The starting design was an antibody Fv set against a DUF5615 domain-containing protein from Nitrosopumilales. Nothing here was tested at the bench: the structures and all changes in binding came from computation.

Target: MSDIEFLIDENILGLDRFLDGYEIKYRKIGDPDCPKRGSKDPEVAKFAQKNKLVVLTNDDKLTKQCDLLDVEYLFMDLRDFAKKVNEYSKSH

Starting design: VH: QVKLVESGGGVVQPGRSLRLSCEASGFTFDRYQDHWVRQAPGKGLEWVAVIFHDPSMIYYADSVKGRFTISRDNSKNTVFMQMDSLRAEDTAVYYCHRLEILLLRIFSYWGQGTLVTVSS VL: DIQMTQSPSTLSASVGDRVTITCRASQFIDDNLAWYQQKPGKAPKLLIYKIDNLASGVPSRFSGSGSETHFTLTISSLQPDDVATYYCQEKSGYLVTFGQGTKVEIK

Predicted complex (target, then binder):
Amino acid sequence: MSDIEFLIDENILGLDRFLDGYEIKYRKIGDPDCPKRGSKDPEVAKFAQKNKLVVLTNDDKLTKQCDLLDVEYLFMDLRDFAKKVNEYSKSH
Amino acid sequence: QVKLVESGGGVVQPGRSLRLSCEASGFTFDRYQDHWVRQAPGKGLEWVAVIFHDPSMIYYADSVKGRFTISRDNSKNTVFMQMDSLRAEDTAVYYCHRLEILLLRIFSYWGQGTLVTVSS
Amino acid sequence: DIQMTQSPSTLSASVGDRVTITCRASQFIDDNLAWYQQKPGKAPKLLIYKIDNLASGVPSRFSGSGSETHFTLTISSLQPDDVATYYCQEKSGYLVTFGQGTKVEIK
């Protein structure tokens, strides 16, 4: 099984330092070989398609472009974290 | 793995309506697309419509736009296609086709098809 | 609209022959090309996606190649089980287009 490489979307760039602890291979928007910050969603999705990257994002519009191009992604859903906050508030 | 079963085909007169169903069962992934693909007798495959796991993403072939409506009921794991204003050229076997993506691989599942015949 | 044109329409070959089917897109479709196999009376089956990626369970005698607008499906050594109609498909935008099909027969 070859290692999967990820592409970190510009809205969640801070994820990189947490992934470093898990030996996860990734690139980021804004890196020299990647689309620049501010790049359009279709361009980002196309780059991921060409380079066989799994996109990491919290941006709904980017996920739709990925879906159109059959690009795999992991969506950071803030509703999941909000659910955790609600559970904490009700048990304390 | 996914198993797909279509139903709702039949013989109808032009101008009438039919509703096709495609029930999915088995182990599924988060990223998928449900397509309808039809095949007229003795002819090739023709793509008709798609609904993504994100149900706001729905697209139609020009030949059916405005007449056919694809939808999904997640509680029943079922995709529907409402076919209104049917024409003779809509006569075909209608297949349900699911694409799933996981770990950079594409998985493709097809139902057995359901026959729709539109004739006077 | 993108048109997908397959060649030949019908192909007759002997067991063990190398078979090549071509597919030509009317516009640039990048890597968004798949091949499907359909045996008589059966639903289609995915063979190859993204030009050259073999789908799970597909024999290694099948391979794909091409780029931009010209694509090929190759069967390195034709087997009786390979008698079928083959379709190319593009999925480069909102819409999906199949080629008209290539029927492969054994002599």

Antibody residues carry H: or L: for the heavy or light chain and are numbered sequentially along each chain, not by an antibody scheme. Unprefixed residues belong to the target.

CDR-H2 lay against the helix bearing Lys64, Asp67 and Leu68, while CDR-H3 ran past Asp70 and Glu72 to the hydrophobic Ile4 and Val54. From CDR-H1, H:Arg31 held Tyr73, and the light chain reached Gln49, Leu68, Leu69 and Asp70. Each mutant was made from, and compared with, the best design so far, called the template.

## Mutant 1

In H:Tyr59His/H:Ile106Leu, the original tyrosine had rested on Leu68, and the isoleucine had no lasting target contact. Predicted affinity was essentially unchanged, and the template stayed. The smaller histidine only grazed Leu68 and the leucine stayed clear of the target, suggesting some tolerance at both positions.

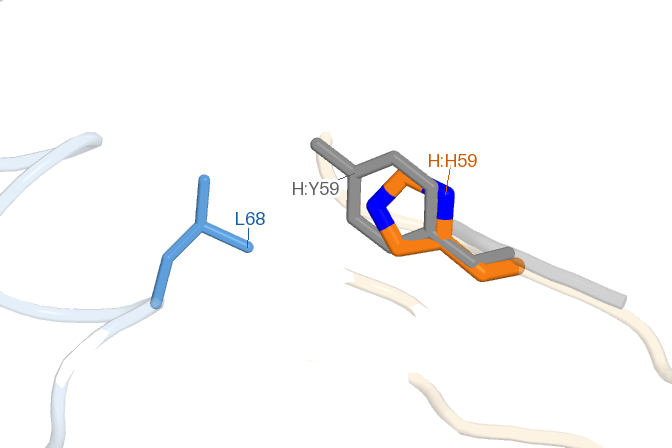
H:Tyr59His beside Leu68, with the old side chain gray, the new one orange and target residues blue. Dashes in these pictures mark polar contacts in a single prediction; the text goes by what most predictions agree on, which may be fewer bonds.

## Mutant 2

H:Gln33Phe/H:Leu104Asn replaced a glutamine hydrogen-bonded to Asp70 and a leucine that lay against Ile4 and Val54, its backbone bonded to Glu72. The pair was predicted to diminish binding sharply, and no reliable pose emerged. Phenylalanine's side chain cannot supply that hydrogen bond, and polar asparagine suits a hydrophobic patch poorly, so either could have been responsible.

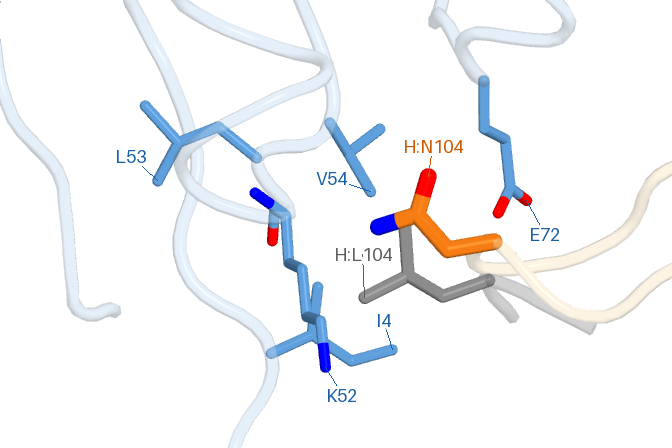
H:Leu104Asn laid onto the template's pose, near Ile4, Val54 and Glu72.

## Mutant 3

H:Leu104Glu/L:Asn32Ser changed the same leucine, along with an asparagine hydrogen-bonded to Gln49. Predicted affinity was far lower, and the complex could not be placed with confidence. A carboxylate would plausibly be unwelcome between hydrophobic side chains and the acidic Glu72, although serine may also have been too short to reach Gln49.

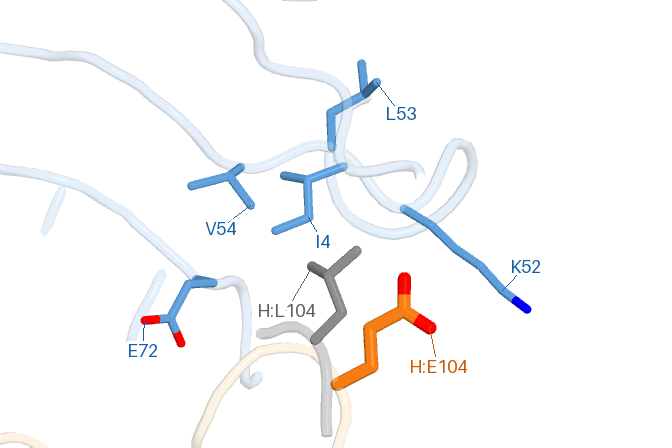
H:Leu104Glu with Ile4, Lys52, Val54 and Glu72.

## Mutant 4

Before H:Phe52Tyr/L:Gly93Glu, the phenylalanine leaned on Asp67 and the glycine just brushed Leu68. The mutations were predicted to boost binding, and this became the template. Tyrosine kept the ring against Asp67, glutamate skimmed Leu68 and Leu69, and H:Arg31 lost a hydrogen bond to Tyr73. A hydroxyl may suit the polar surroundings of Asp67, but the contacts did not explain the gain.

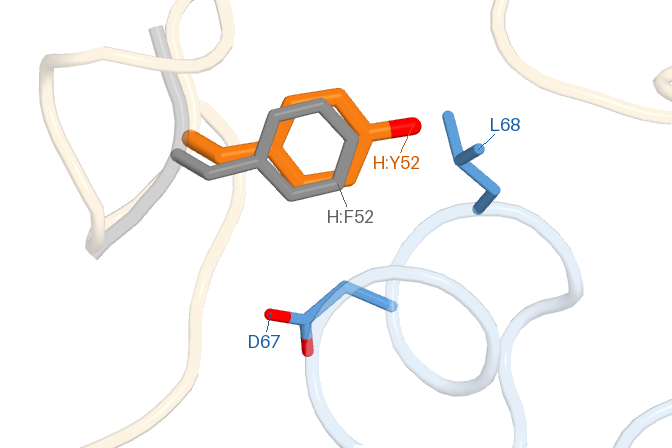
H:Phe52Tyr with Asp67 and Leu68.

## Mutant 5

H:Tyr52Asn/H:Leu102Ile exchanged the ring on Asp67 and a leucine in faint contact with Glu72. Predicted affinity fell steeply, leaving no trustworthy pose. Asparagine offers much less packing surface than a ring, though a beta-branched isoleucine might also have disturbed CDR-H3.

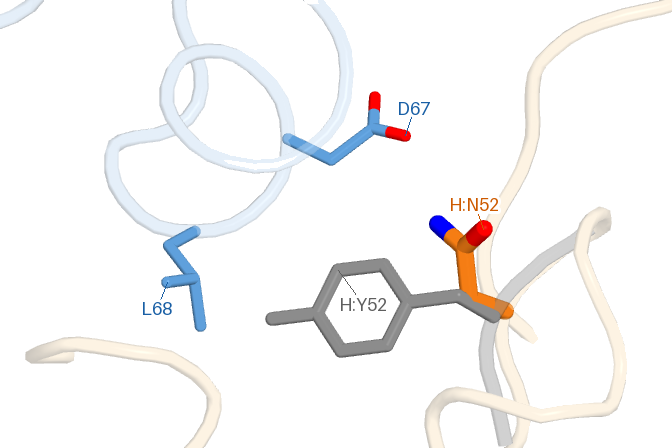
H:Tyr52Asn with Asp67 and Leu68.

## Mutant 6

H:Ile101Asn/L:Lys91Tyr altered two neighbours of Asp70: the isoleucine lay across it and Glu72, and the lysine formed a salt bridge with it. A large loss of binding was predicted, with no settled arrangement of the complex. Removing both nonpolar cover and a countercharge probably left Asp70 poorly accommodated.

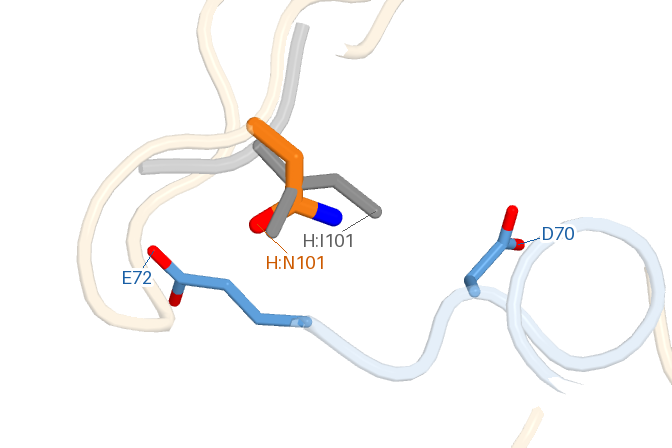
H:Ile101Asn superimposed on the template's pose, beside Asp70 and Glu72.

## Mutant 7

H:Asp54Glu/L:Lys91Ser changed residues that made salt bridges to Lys64 and Asp70, respectively. Here predicted affinity was much lower, and the pose was uncertain. Glutamate preserves its charge whereas serine does not, making the lysine the likelier culprit, though a longer acid might also have fitted badly.

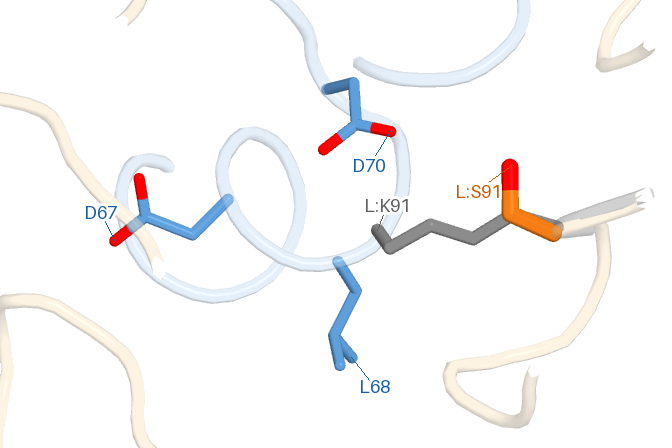
L:Lys91Ser placed on the template's pose, near Asp67, Leu68 and Asp70.

## Mutant 8

In H:Leu104Ser/H:Arg105His, the leucine had been covering Val54 and bonding to Glu72 through its backbone, while the arginine grazed Met1. Binding was predicted to diminish greatly, and no dependable pose was found. Every polar replacement of H:Leu104 had now fared badly, pointing to a need for hydrophobic bulk, although each came with another mutation.

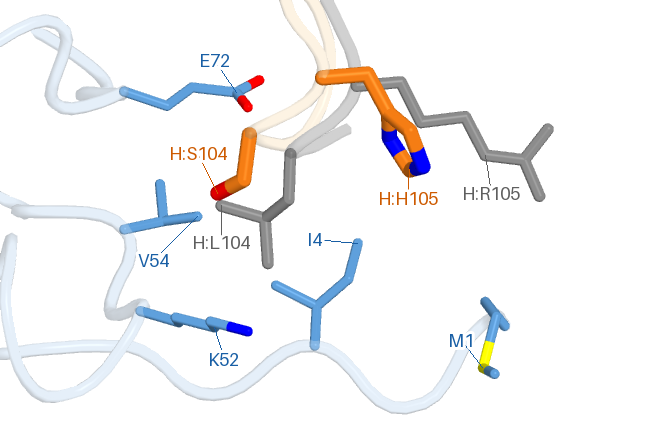
H:Leu104Ser/H:Arg105His with Met1, Ile4, Val54 and Glu72.

## Mutant 9

H:Tyr52Glu/L:Asp30Met removed the ring on Asp67 and an aspartate that, in this template, formed a salt bridge with Lys46. Predicted affinity dropped a long way, and the docking was unresolved. Glutamate would have brought like charge up against Asp67, and losing the salt bridge may have added to the cost.

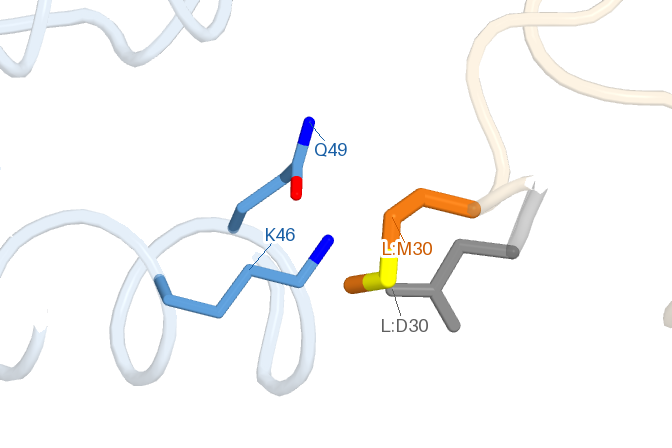
L:Asp30Met overlaid on the template's pose, with Lys46 and Gln49.

## Mutant 10

H:Ile106Tyr/L:Glu93Gly replaced an isoleucine with no steady target partner and a glutamate skimming Leu68 and Leu69. Predicted affinity held about level, so the template was kept. Tyrosine just reached Asp70, glycine brushed Leu68, and H:Ile101 no longer packed against Glu72. The glutamate seemed dispensable, unless the new tyrosine offset its loss.

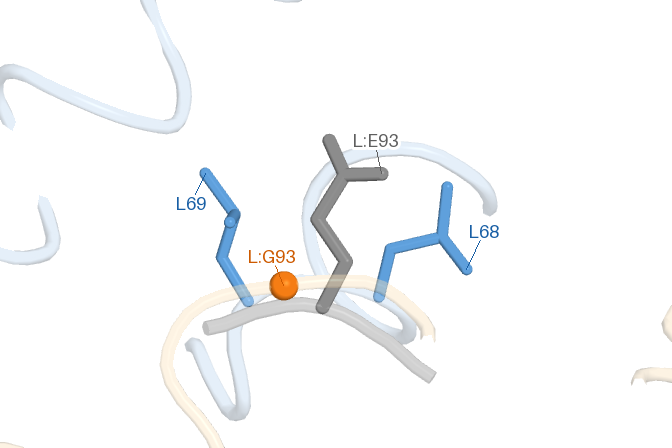
L:Glu93Gly with Leu68 and Leu69.

## Mutant 11

Ahead of H:Ser56Asp/H:Leu103Phe, the serine only flanked Lys64, while the leucine sat on Met1 and Ile4 with a backbone hydrogen bond to Glu72. Predicted affinity was higher, and both mutations entered the template. Phenylalanine kept the leucine's contacts and aspartate made no stable ones; elsewhere, H:Leu104 settled against Lys52 and L:Glu93 against Leu68. The larger ring may have covered the hydrophobic patch better, or the acid may have attracted Lys64 from a distance.

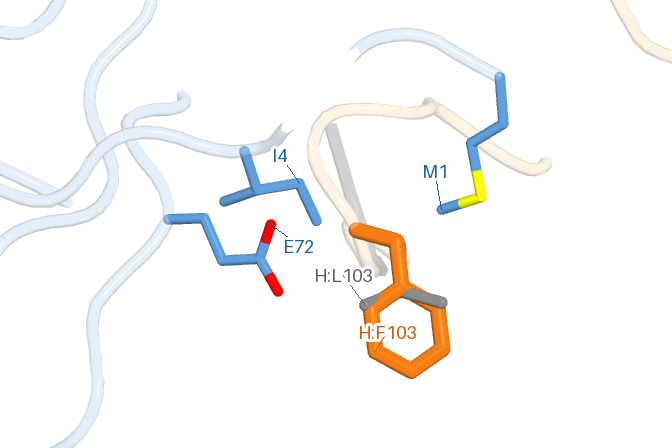
H:Leu103Phe with Met1, Ile4 and Glu72.

## Mutant 12

H:Glu100Gln/H:Ile106Tyr changed two CDR-H3 residues, neither in regular contact with the target. Together they were predicted to boost binding and were carried forward. Glutamine still made no steady contact, tyrosine lightly met Asp70, and the recent packing on Lys52 and Leu68 disappeared. These contacts did not account for the gain. Removing negative charge from a loop facing Asp70 and Glu72 may have helped, but the glutamine was never tried alone.

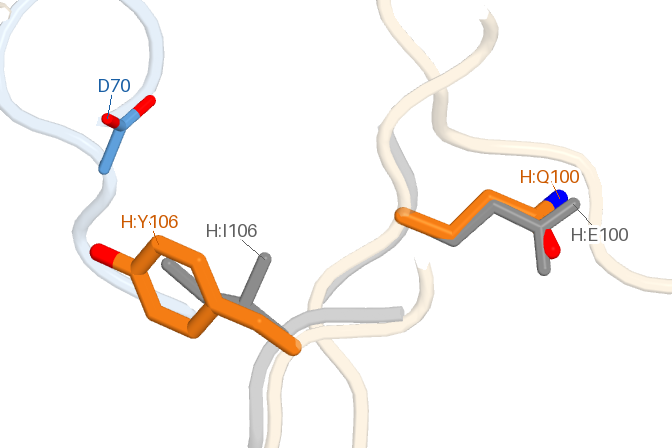
H:Glu100Gln/H:Ile106Tyr with Asp70.

## Mutant 13

With H:Ile101Phe/L:Ser92Tyr, aromatic rings replaced an isoleucine resting on Asp70 and a serine at the edge of Leu68 and Leu69. Predicted affinity was lower, and the template stood. Phenylalanine spread across Asp70, Val71 and Glu72, and H:Tyr106 packed against and hydrogen-bonded to Asp70. However, L:Tyr92 found no stable partner, H:Phe103 left Ile4, and L:Asn32 lost its bond to Gln49. The added bulk perhaps shifted the interface, so that local gains cost contacts elsewhere.

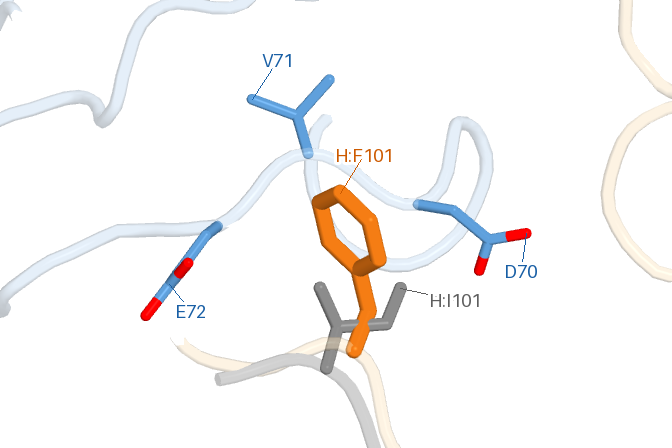
H:Ile101Phe with Asp70, Val71 and Glu72.

## Mutant 14

H:Tyr52Leu/H:Leu102Ser again changed the ring against Asp67 and the leucine grazing Glu72. The pair was predicted to diminish binding severely and gave no credible pose. Asparagine, glutamate and now leucine had all fared poorly in place of H:Tyr52, suggesting that a flat aromatic face mattered, though their partner mutations could share the blame.

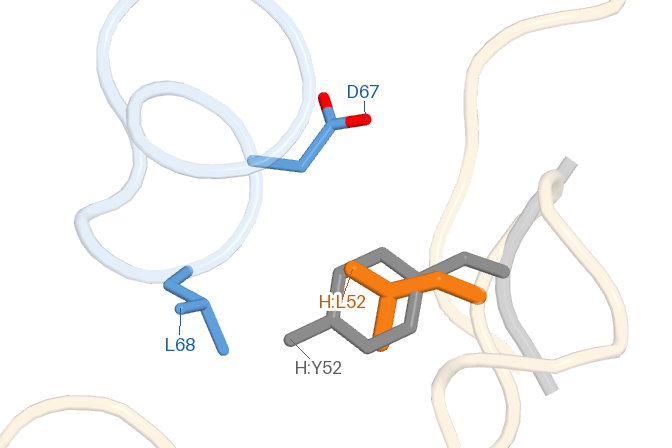
H:Tyr52Leu with Asp67 and Leu68.

## Mutant 15

H:Arg105Lys/L:Asp30Ser swapped an arginine brushing Met1 and the aspartate paired with Lys46. Little change in binding was predicted, and neither mutation was adopted. Lysine had no persistent contact, serine grazed Gln49, L:Asn32 switched its hydrogen bond from Gln49 to Asp70, and L:Glu93 packed on Leu68. The Lys46 salt bridge thus appeared expendable, which cast more suspicion on H:Tyr52Glu in mutant 9.

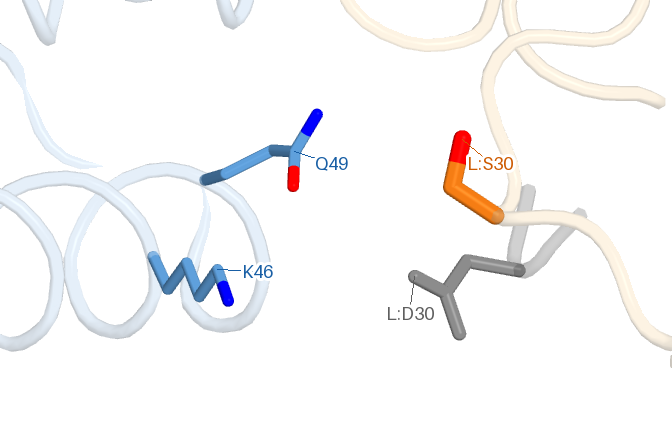
L:Asp30Ser with Lys46 and Gln49.

## Mutant 16

In H:Tyr59Asp/H:Phe103Leu, the tyrosine had covered Leu68, and the phenylalanine had lain on Ile4 with its backbone bonded to Glu72. Predicted affinity was lower, so the template remained. Leucine preserved those contacts, but aspartate lost touch with Leu68, H:His53 stopped packing on Asp67, and L:Asn32 moved from Gln49 to Asp70. Since histidine had been tolerated in place of H:Tyr59, a short acid probably suited Leu68 poorly, though the smaller leucine may have contributed.

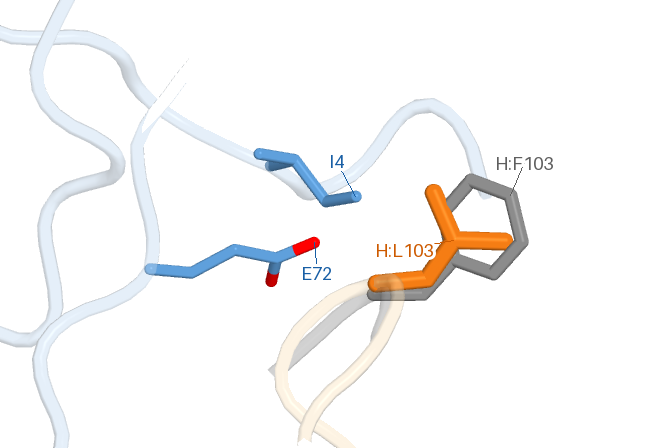
H:Phe103Leu with Ile4 and Glu72.

## What the target favors

The best design was mutant 12, carrying H:Phe52Tyr/H:Ser56Asp/H:Glu100Gln/H:Leu103Phe/H:Ile106Tyr/L:Gly93Glu. Its predicted affinity was far higher than the starting design's, and its interface was modelled with moderate confidence.

Final design: VH: QVKLVESGGGVVQPGRSLRLSCEASGFTFDRYQDHWVRQAPGKGLEWVAVIYHDPDMIYYADSVKGRFTISRDNSKNTVFMQMDSLRAEDTAVYYCHRLQILFLRYFSYWGQGTLVTVSS VL: DIQMTQSPSTLSASVGDRVTITCRASQFIDDNLAWYQQKPGKAPKLLIYKIDNLASGVPSRFSGSGSETHFTLTISSLQPDDVATYYCQEKSEYLVTFGQGTKVEIK

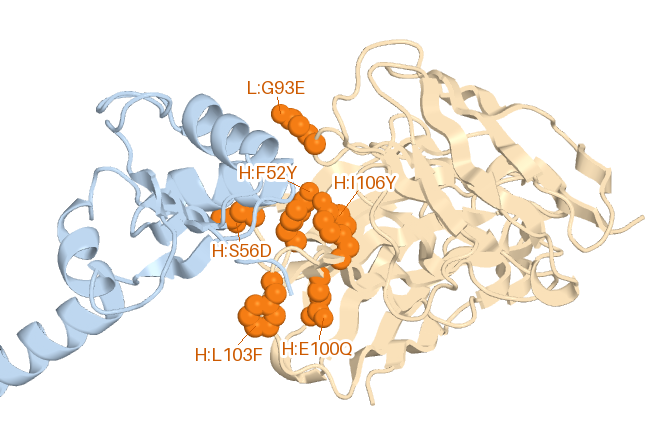
The whole final complex, with the target pale blue, the binder pale orange and side chains that differ from the start as orange spheres.

Because mutations came in pairs, preferences at single positions remain inferences. The predictions favored hydrophobic side chains over Ile4 and Val54, namely H:Phe103 and H:Leu104, with their backbones bonded to Glu72. Along the helix they favored an aromatic ring at H:52 against Asp67 and a ring at H:59 by Leu68. Around Asp70 they favored the positive charge of L:Lys91, the hydrogen bond from H:Gln33 and the moderate nonpolar bulk of H:Ile101, with a neutral H:Gln100 possibly helping. H:Asp54 stayed paired with Lys64, while H:Arg31, H:His53, H:Met57 and L:Tyr94 held Tyr73 and the helix but were never varied.

The predictions argued against polar residues at H:104, nonaromatic ones at H:52, loss of the charge at L:91, an acid at H:59, and added bulk at H:101 and L:92 together. They left more freedom at H:106, L:30 and L:93.